Designing a minibinder against a glycine cleavage system H protein

The target was the H protein of Desulforamulus ferrireducens, the lipoyl carrier of the glycine cleavage system.

Target sequence: MEVKMKKYSKEHQWIEVMGNRGRMGITKFASEQLGNIVYLELPTVGDQTTANEPMTIVESVKSSSDVYSPVSGEVVAVNEELGDAPELLNEDPEGKAWIAEILLDNPVELEDLMTEEEYFDFIK

The starting design was a 73-residue minibinder: SYEEQLEILHEILRELQKEYKAAKELRREHPGDKEIATRVLELLMAMDEVVDAVQNVYKELIREENGGHHHHQ

Predicted structure:
């Protein structure tokens, strides 16, 4: 039986963690605020992330937004599909449009993130 | 076919994205150059049009898969 934990940041990223790895992306709220997303820089496998520091950028006609990492670690996979189809970030931001998978350096950092319920209260 | 249309649109989008990235770099290097700034805006708007077209193709694919009618079981 797999145990998954989903957490949210104040910068509107989500991370879903299983074991010592987590997939991350932008929340549905962030996607809606941006409008049609037309451009994304993908991180590179091997990149080091630092919690609460920018790891990439997404852009729409309305705005350009840094995507912060929710955790410190190493990028071990990226969603190559997003390079070709950034519109997935609007269609299914918390599912098919995961951006990067991170091998966690410091799992205690997850305690600083919000549960889904806390996040929904935060964006009210 | 709709799949062929999506492939073409995504190829166009990818090329526009490359040009956009390069144009933004030039704008950073030449702040105040109105021709570069105009080019950046033109590329951004072109990408938005392509994404809209992709969304329209997806809508047509979904409509064909469902038979183009509203119904309940």
């Amino acid at each position: 039986m797999e145990v998954k934990m989903k957490k949210y940041s104040k910068e509107h990223q989500w991370i879903e963690v299983m074991g010592n790895r987590g997939r991350m992306g932008i929340t549905k709220f962030a996607s809606e605020q941006l409008g049609n997303i037309v451009y994304l820089e993908l991180p590179t496998v091997g990149d080091q992330t630092t919690a609460n520091e920018p790891m990439t950028i997404v852009e729409s006609v309305k705005s350009s937004s840094d995507v912060y990492s929710p955790v410190s670690g190493e990028v071990v996979a990226v969603n190559e599909e997003l390079g070709d189809a950034p519109e997935l970030l609007n269609e299914d931001p918390e599912g098919k449009a995961w951006i990067a998978e991170i091998l966690l350096d410091n799992p205690v950092e997850l305690e600083d993130l919000m549960t889904e319920e806390e996040y929904f209260d935060f964006i009210k | 076919s709709y799949e062929e249309q999506l492939e073409i649109l995504h190829e166009i989008l990818r090329e526009l994205q490359k040009e956009y990235k390069a144009a933004k770099e030039l704008r950073r290097e030449h702040p105040g150059d109105k021709e570069i700034a105009t080019r950046v805006l033109e590329l951004l708007m072109a990408m938005d049009e392509v994404v809209d077209a992709v969304q329209n193709v997806y809508k047509e694919l979904i409509r064909e898969e469902n038979g183009g009618h509203h119904h309940h079981q």

The target's site combined strand residues V38, Y39 and E59, loop residues N36 and V61, and a largely helical, acidic stretch from G83 to E91. Two binder helices lay across it. All structures and mutational effects were inferred from a prediction model, not measured. Each step mutated the best binder so far, called the reference.

Step 1 made K24P in the first helix, where the lysine formed a salt bridge with target E59. Predicted binding was far weaker. The model could not place the variant reliably, probably because proline both removes the charge and disrupts a helix.

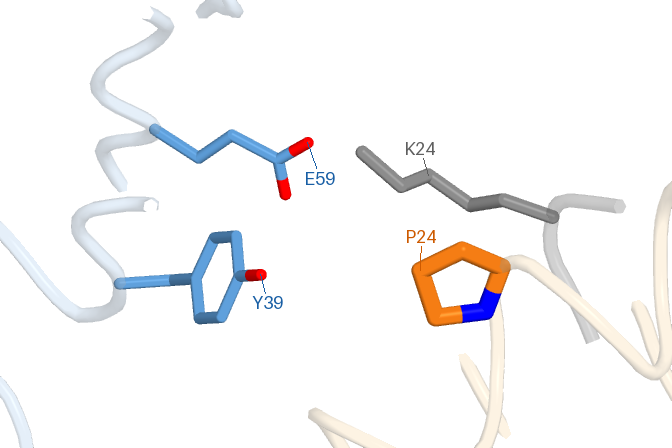
K24P near target Y39 and E59, with the old side chain gray, the new one orange and target residues blue. Dashes in these pictures mark polar contacts in a single prediction; the text follows the consensus of the predictions, so the two can differ.

Step 2 combined L13F, Y20F, L44Y and V51E. On the target, L13 had touched P86, Y20 had touched Y39 and hydrogen-bonded to E59, L44 had met V61, and V51 had met N36 and V38. The predicted loss was large. No dependable complex emerged; added bulk or a charge beside hydrophobic V38 could have been responsible.

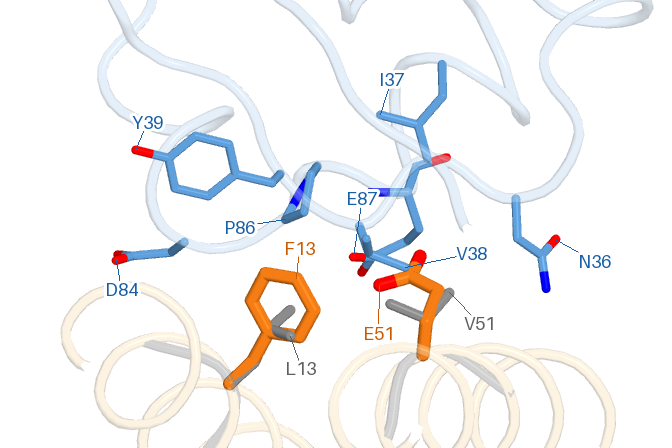
V51E and L13F laid onto the earlier pose, near target N36, V38 and P86.

Step 3 paired K24E with Y58Q, replacing the partner of target E59 and a second-helix tyrosine that hydrogen-bonded to target E87 and rested against E91. The variant was less likely to bind, by the model. Its placement was uncertain, but repulsion between binder E24 and target E59 was a plausible contributor.

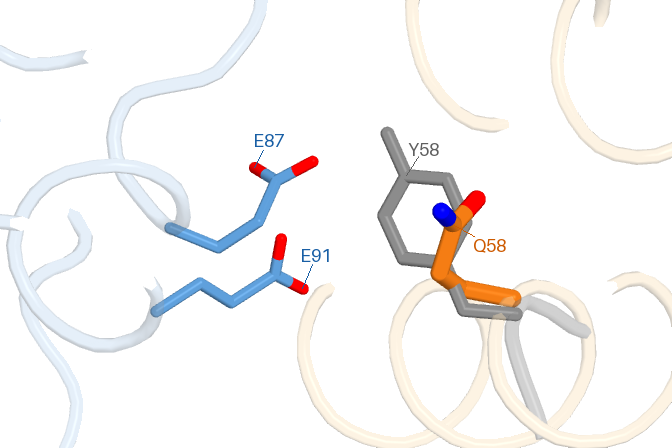
Y58Q laid onto the earlier pose, near target E87 and E91.

Step 4 made Y20N and K24G, changing two residues that contacted target E59, with Y20 also against Y39. Together they were predicted to diminish binding greatly. No reliable arrangement was found. Losing both ring and charge probably stripped this patch, and glycine tends to loosen helices.

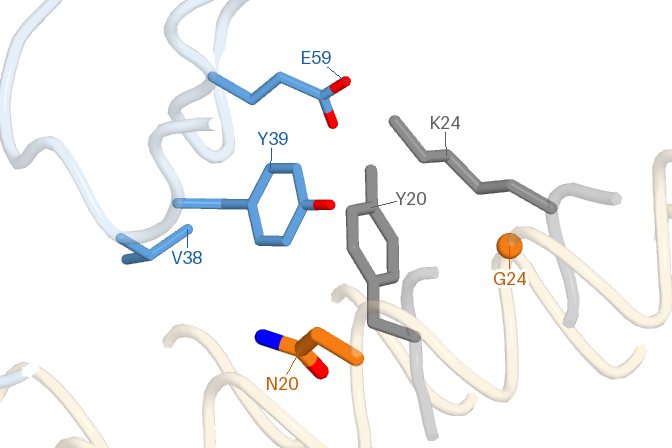
Y20N and K24G laid onto the earlier pose, near target V38, Y39 and E59.

Step 5 introduced R14E, K24H, M45K and D52Q. R14 and K24 had formed salt bridges with target D84 and E59, M45 had grazed V61, and D52 had hydrogen-bonded to N36. The predicted effect was negative. The binding mode was unresolved, though giving up positive charges opposite target acids offered a likely explanation.

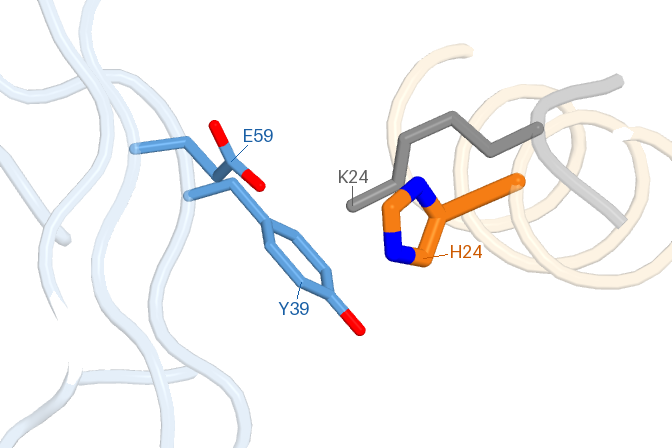
K24H near target Y39 and E59.

Step 6 made M47F and V51W in the second helix, where both original residues lay against target V38 and V51 also met N36. Predicted binding was much weaker. The model settled on no clear complex, perhaps because the two rings needed more room than this surface allowed.

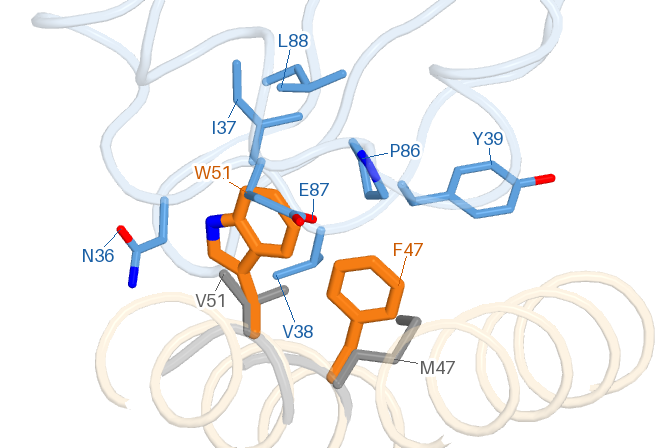
V51W and M47F laid onto the earlier pose, near target N36, V38 and Y39.

Step 7 tested Q55Y, at a glutamine that only brushed target E91. The result was a predicted loss. With no trustworthy structure, contacts could not explain it.

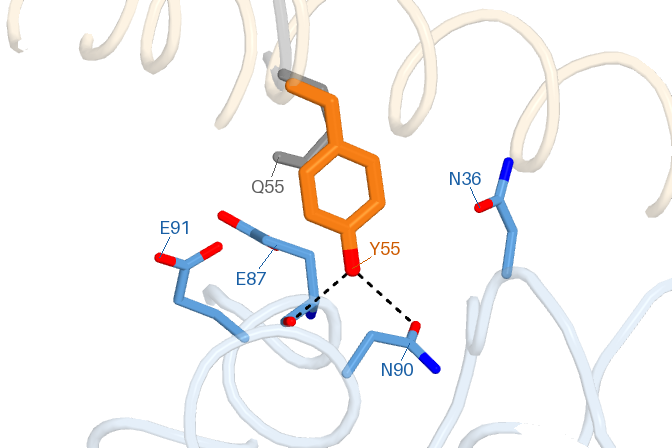
Q55Y near target N36, E87, N90 and E91.

Step 8 made R14H, replacing the arginine paired with target D84. Predicted binding was about the same, and the starting design remained the reference. Histidine hydrogen-bonded to D84, suggesting that a polar contact could stand in for this salt bridge.

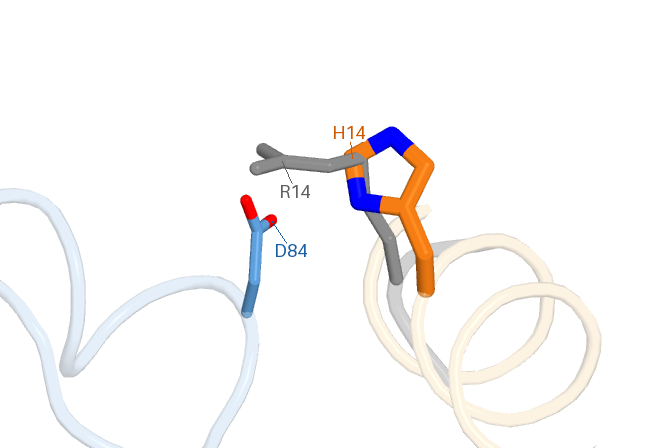
R14H beside target D84.

Step 9 combined Y20F and Y58K. Y20 had contacted target Y39 and E59, and Y58 target E87 and E91, each donating a hydrogen bond. Predicted binding was far stronger, and the variant became the reference. F20 kept the packing without the hydrogen bond, while K58 formed salt bridges with E87 and E91. A positive charge plausibly suited those acids, although neither mutation was tested alone. Y20F had also appeared in step 2, so it did not guarantee a predicted gain.

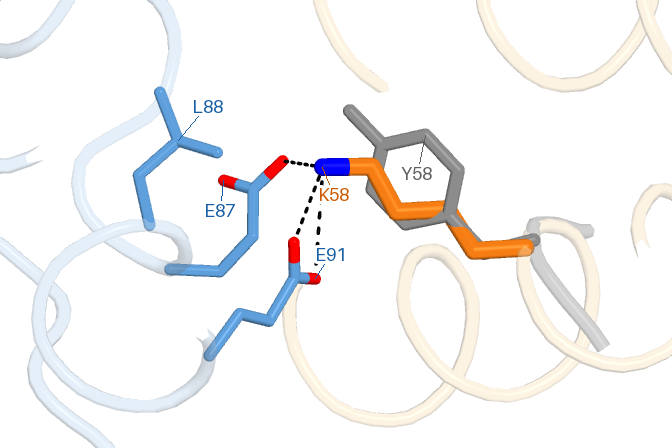
Y58K near target E87, L88 and E91.

Step 10 made Q55F, where the glutamine now lightly touched target N36, E87 and N90. This was predicted to boost binding and was carried forward. The ring lay against target E87, N90 and E91, probably covering their side-chain carbons. The contrast with Q55Y might reflect tyrosine's hydroxyl or the changed background, since binder position 58, a helical turn away, now held lysine.

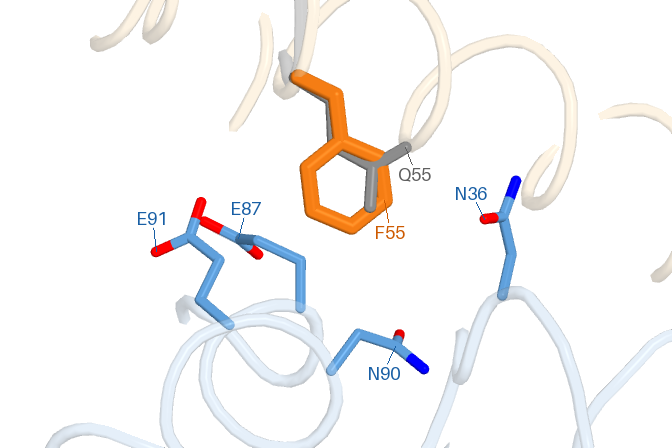
Q55F near target N36, E87, N90 and E91.

Step 11 paired Q17R with F55L. Q17 had hydrogen-bonded to the backbone of target V38 and touched Y39, while F55 covered E87, N90 and E91. The predicted effect was strongly negative. R17 still met Y39 but reached to target P86 and the G83 backbone, giving up the V38 bond. L55 lost target N90, and binder H10 stopped packing against E87. Either the lost backbone anchor or the smaller side chain at 55 could have mattered.

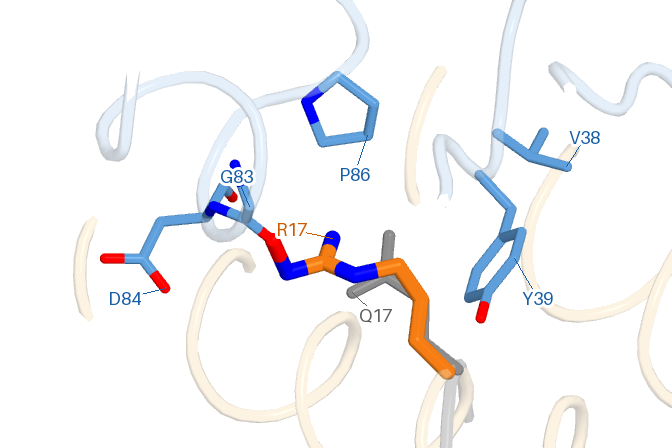
Q17R near target V38, Y39, G83 and P86.

Step 12 made L13F, F20Y, D48L and K58Y. L13 had touched target P86, F20 had met Y39 and E59, D48 had hydrogen-bonded to N36 and touched V61, and K58 had bridged E87 and E91. The variant was much less likely to bind, by the model. It could not be positioned with confidence. Reversing step 9 probably contributed, though the other mutations may have too.

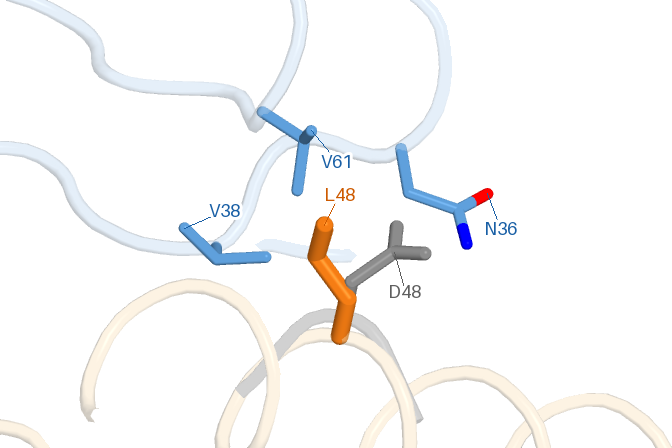
D48L laid onto the earlier pose, near target N36, V38 and V61.

Step 13 combined F20W and M47Y, enlarging the residue against target Y39 and E59 and the one against V38. Predicted binding was weaker. The binder shifted: W20 additionally reached target V38, and Y47 hydrogen-bonded to the I37 backbone. Despite other new contacts, binder H10 lost target E87 and binder L13 lost P86. The larger rings seemed to gain contacts locally by disturbing the fit elsewhere.

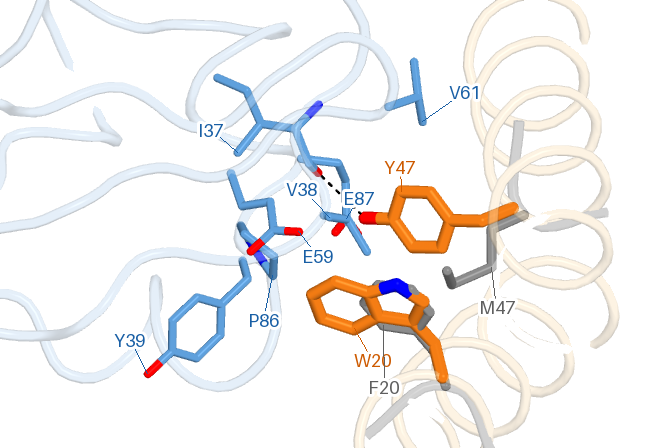
F20W and M47Y near target I37, V38, Y39 and E59, with the old binder laid onto the new pose.

Step 14 made R39K, at a second-helix residue with no consistent target contact. Predicted binding was essentially unchanged, and the reference stayed. Lysine made no lasting contact either, as expected for a conservative swap away from the interface.

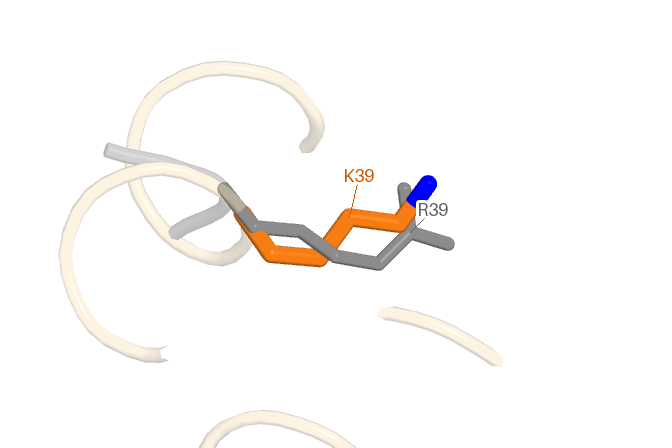
Binder mutation R39K, with no target residue close enough to draw.

Step 15 introduced H10R, V40I, M45I and V54I. H10 had touched target A85 and hydrogen-bonded to E87, V40 had no regular contact, M45 had grazed V61, and V54 had lain against E87. This brought a predicted gain and a new reference. R10 kept A85 and formed a salt bridge with E87, while the isoleucines behaved much like their predecessors. The added charge was a plausible cause, but was not isolated.

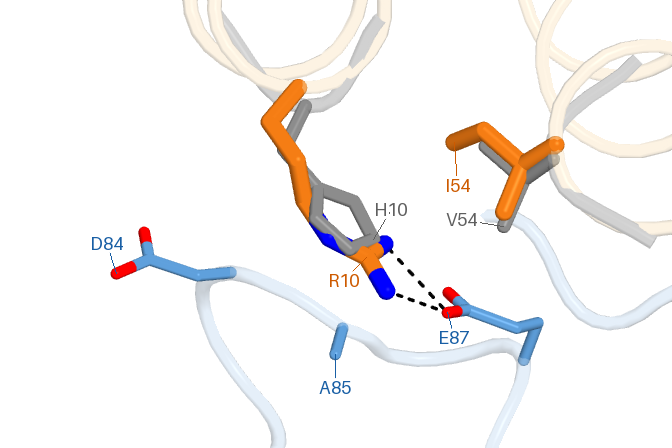
H10R and V54I near target D84, A85 and E87.

Step 16 made R28K, D33S, D52S and I62A. Only D52 had a persistent target contact, its hydrogen bond to N36. The predicted effect was neutral, so the mutations were not kept. S52 preserved that bond, suggesting that it needed no negative charge, and the other three stayed out of the interface.

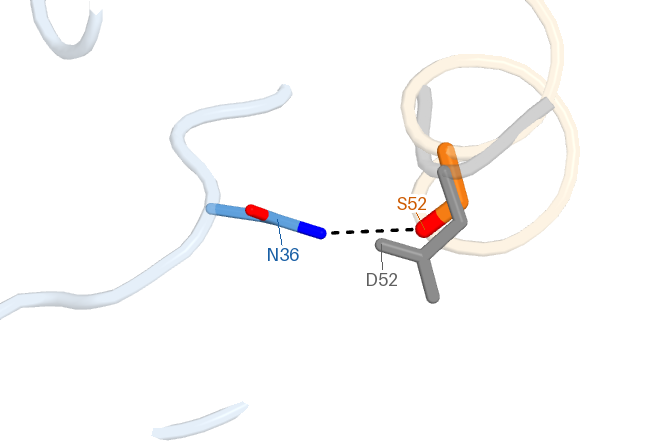
D52S beside target N36.

The best design overall came from step 15 and carried H10R, Y20F, V40I, M45I, V54I, Q55F and Y58K. Its predicted binding was far stronger than the starting design's, and its interface was modelled with confidence.

Final sequence: SYEEQLEILREILRELQKEFKAAKELRREHPGDKEIATRILELLIAMDEVVDAIFNVKKELIREENGGHHHHQ

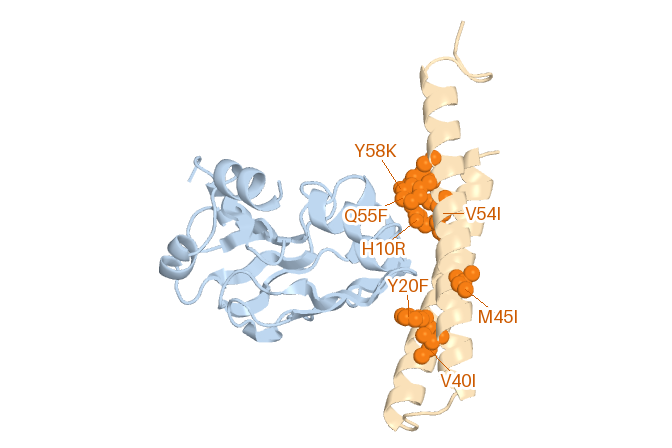
The final complex, with the target pale blue, the binder pale orange and side chains that differ from the start as orange spheres.

The predictions favored positive charges opposite the target's acids: binder R10 at E87, K58 at E87 and E91, and K24 at E59. Opposite target D84, either arginine or histidine served at binder position 14. They also favored phenylalanine at binder position 55, over the E87 to E91 stretch, and at position 20, against target Y39. The best design kept moderately sized hydrophobic residues, with L13 on target P86, M47 and V51 on V38, and I54 on E87. Its polar anchors were Q17 to the target backbone, and D48 and D52 to target N36, with serine tolerated at 52.

The predictions argued against proline at binder position 24 and, in the starting background, tyrosine at 55. With less certainty, because the mutations came in groups, they disfavored any other replacement tried for K24, acids facing target acids, bulky rings at 13, 47 and 51, and a charge at 51 beside target V38.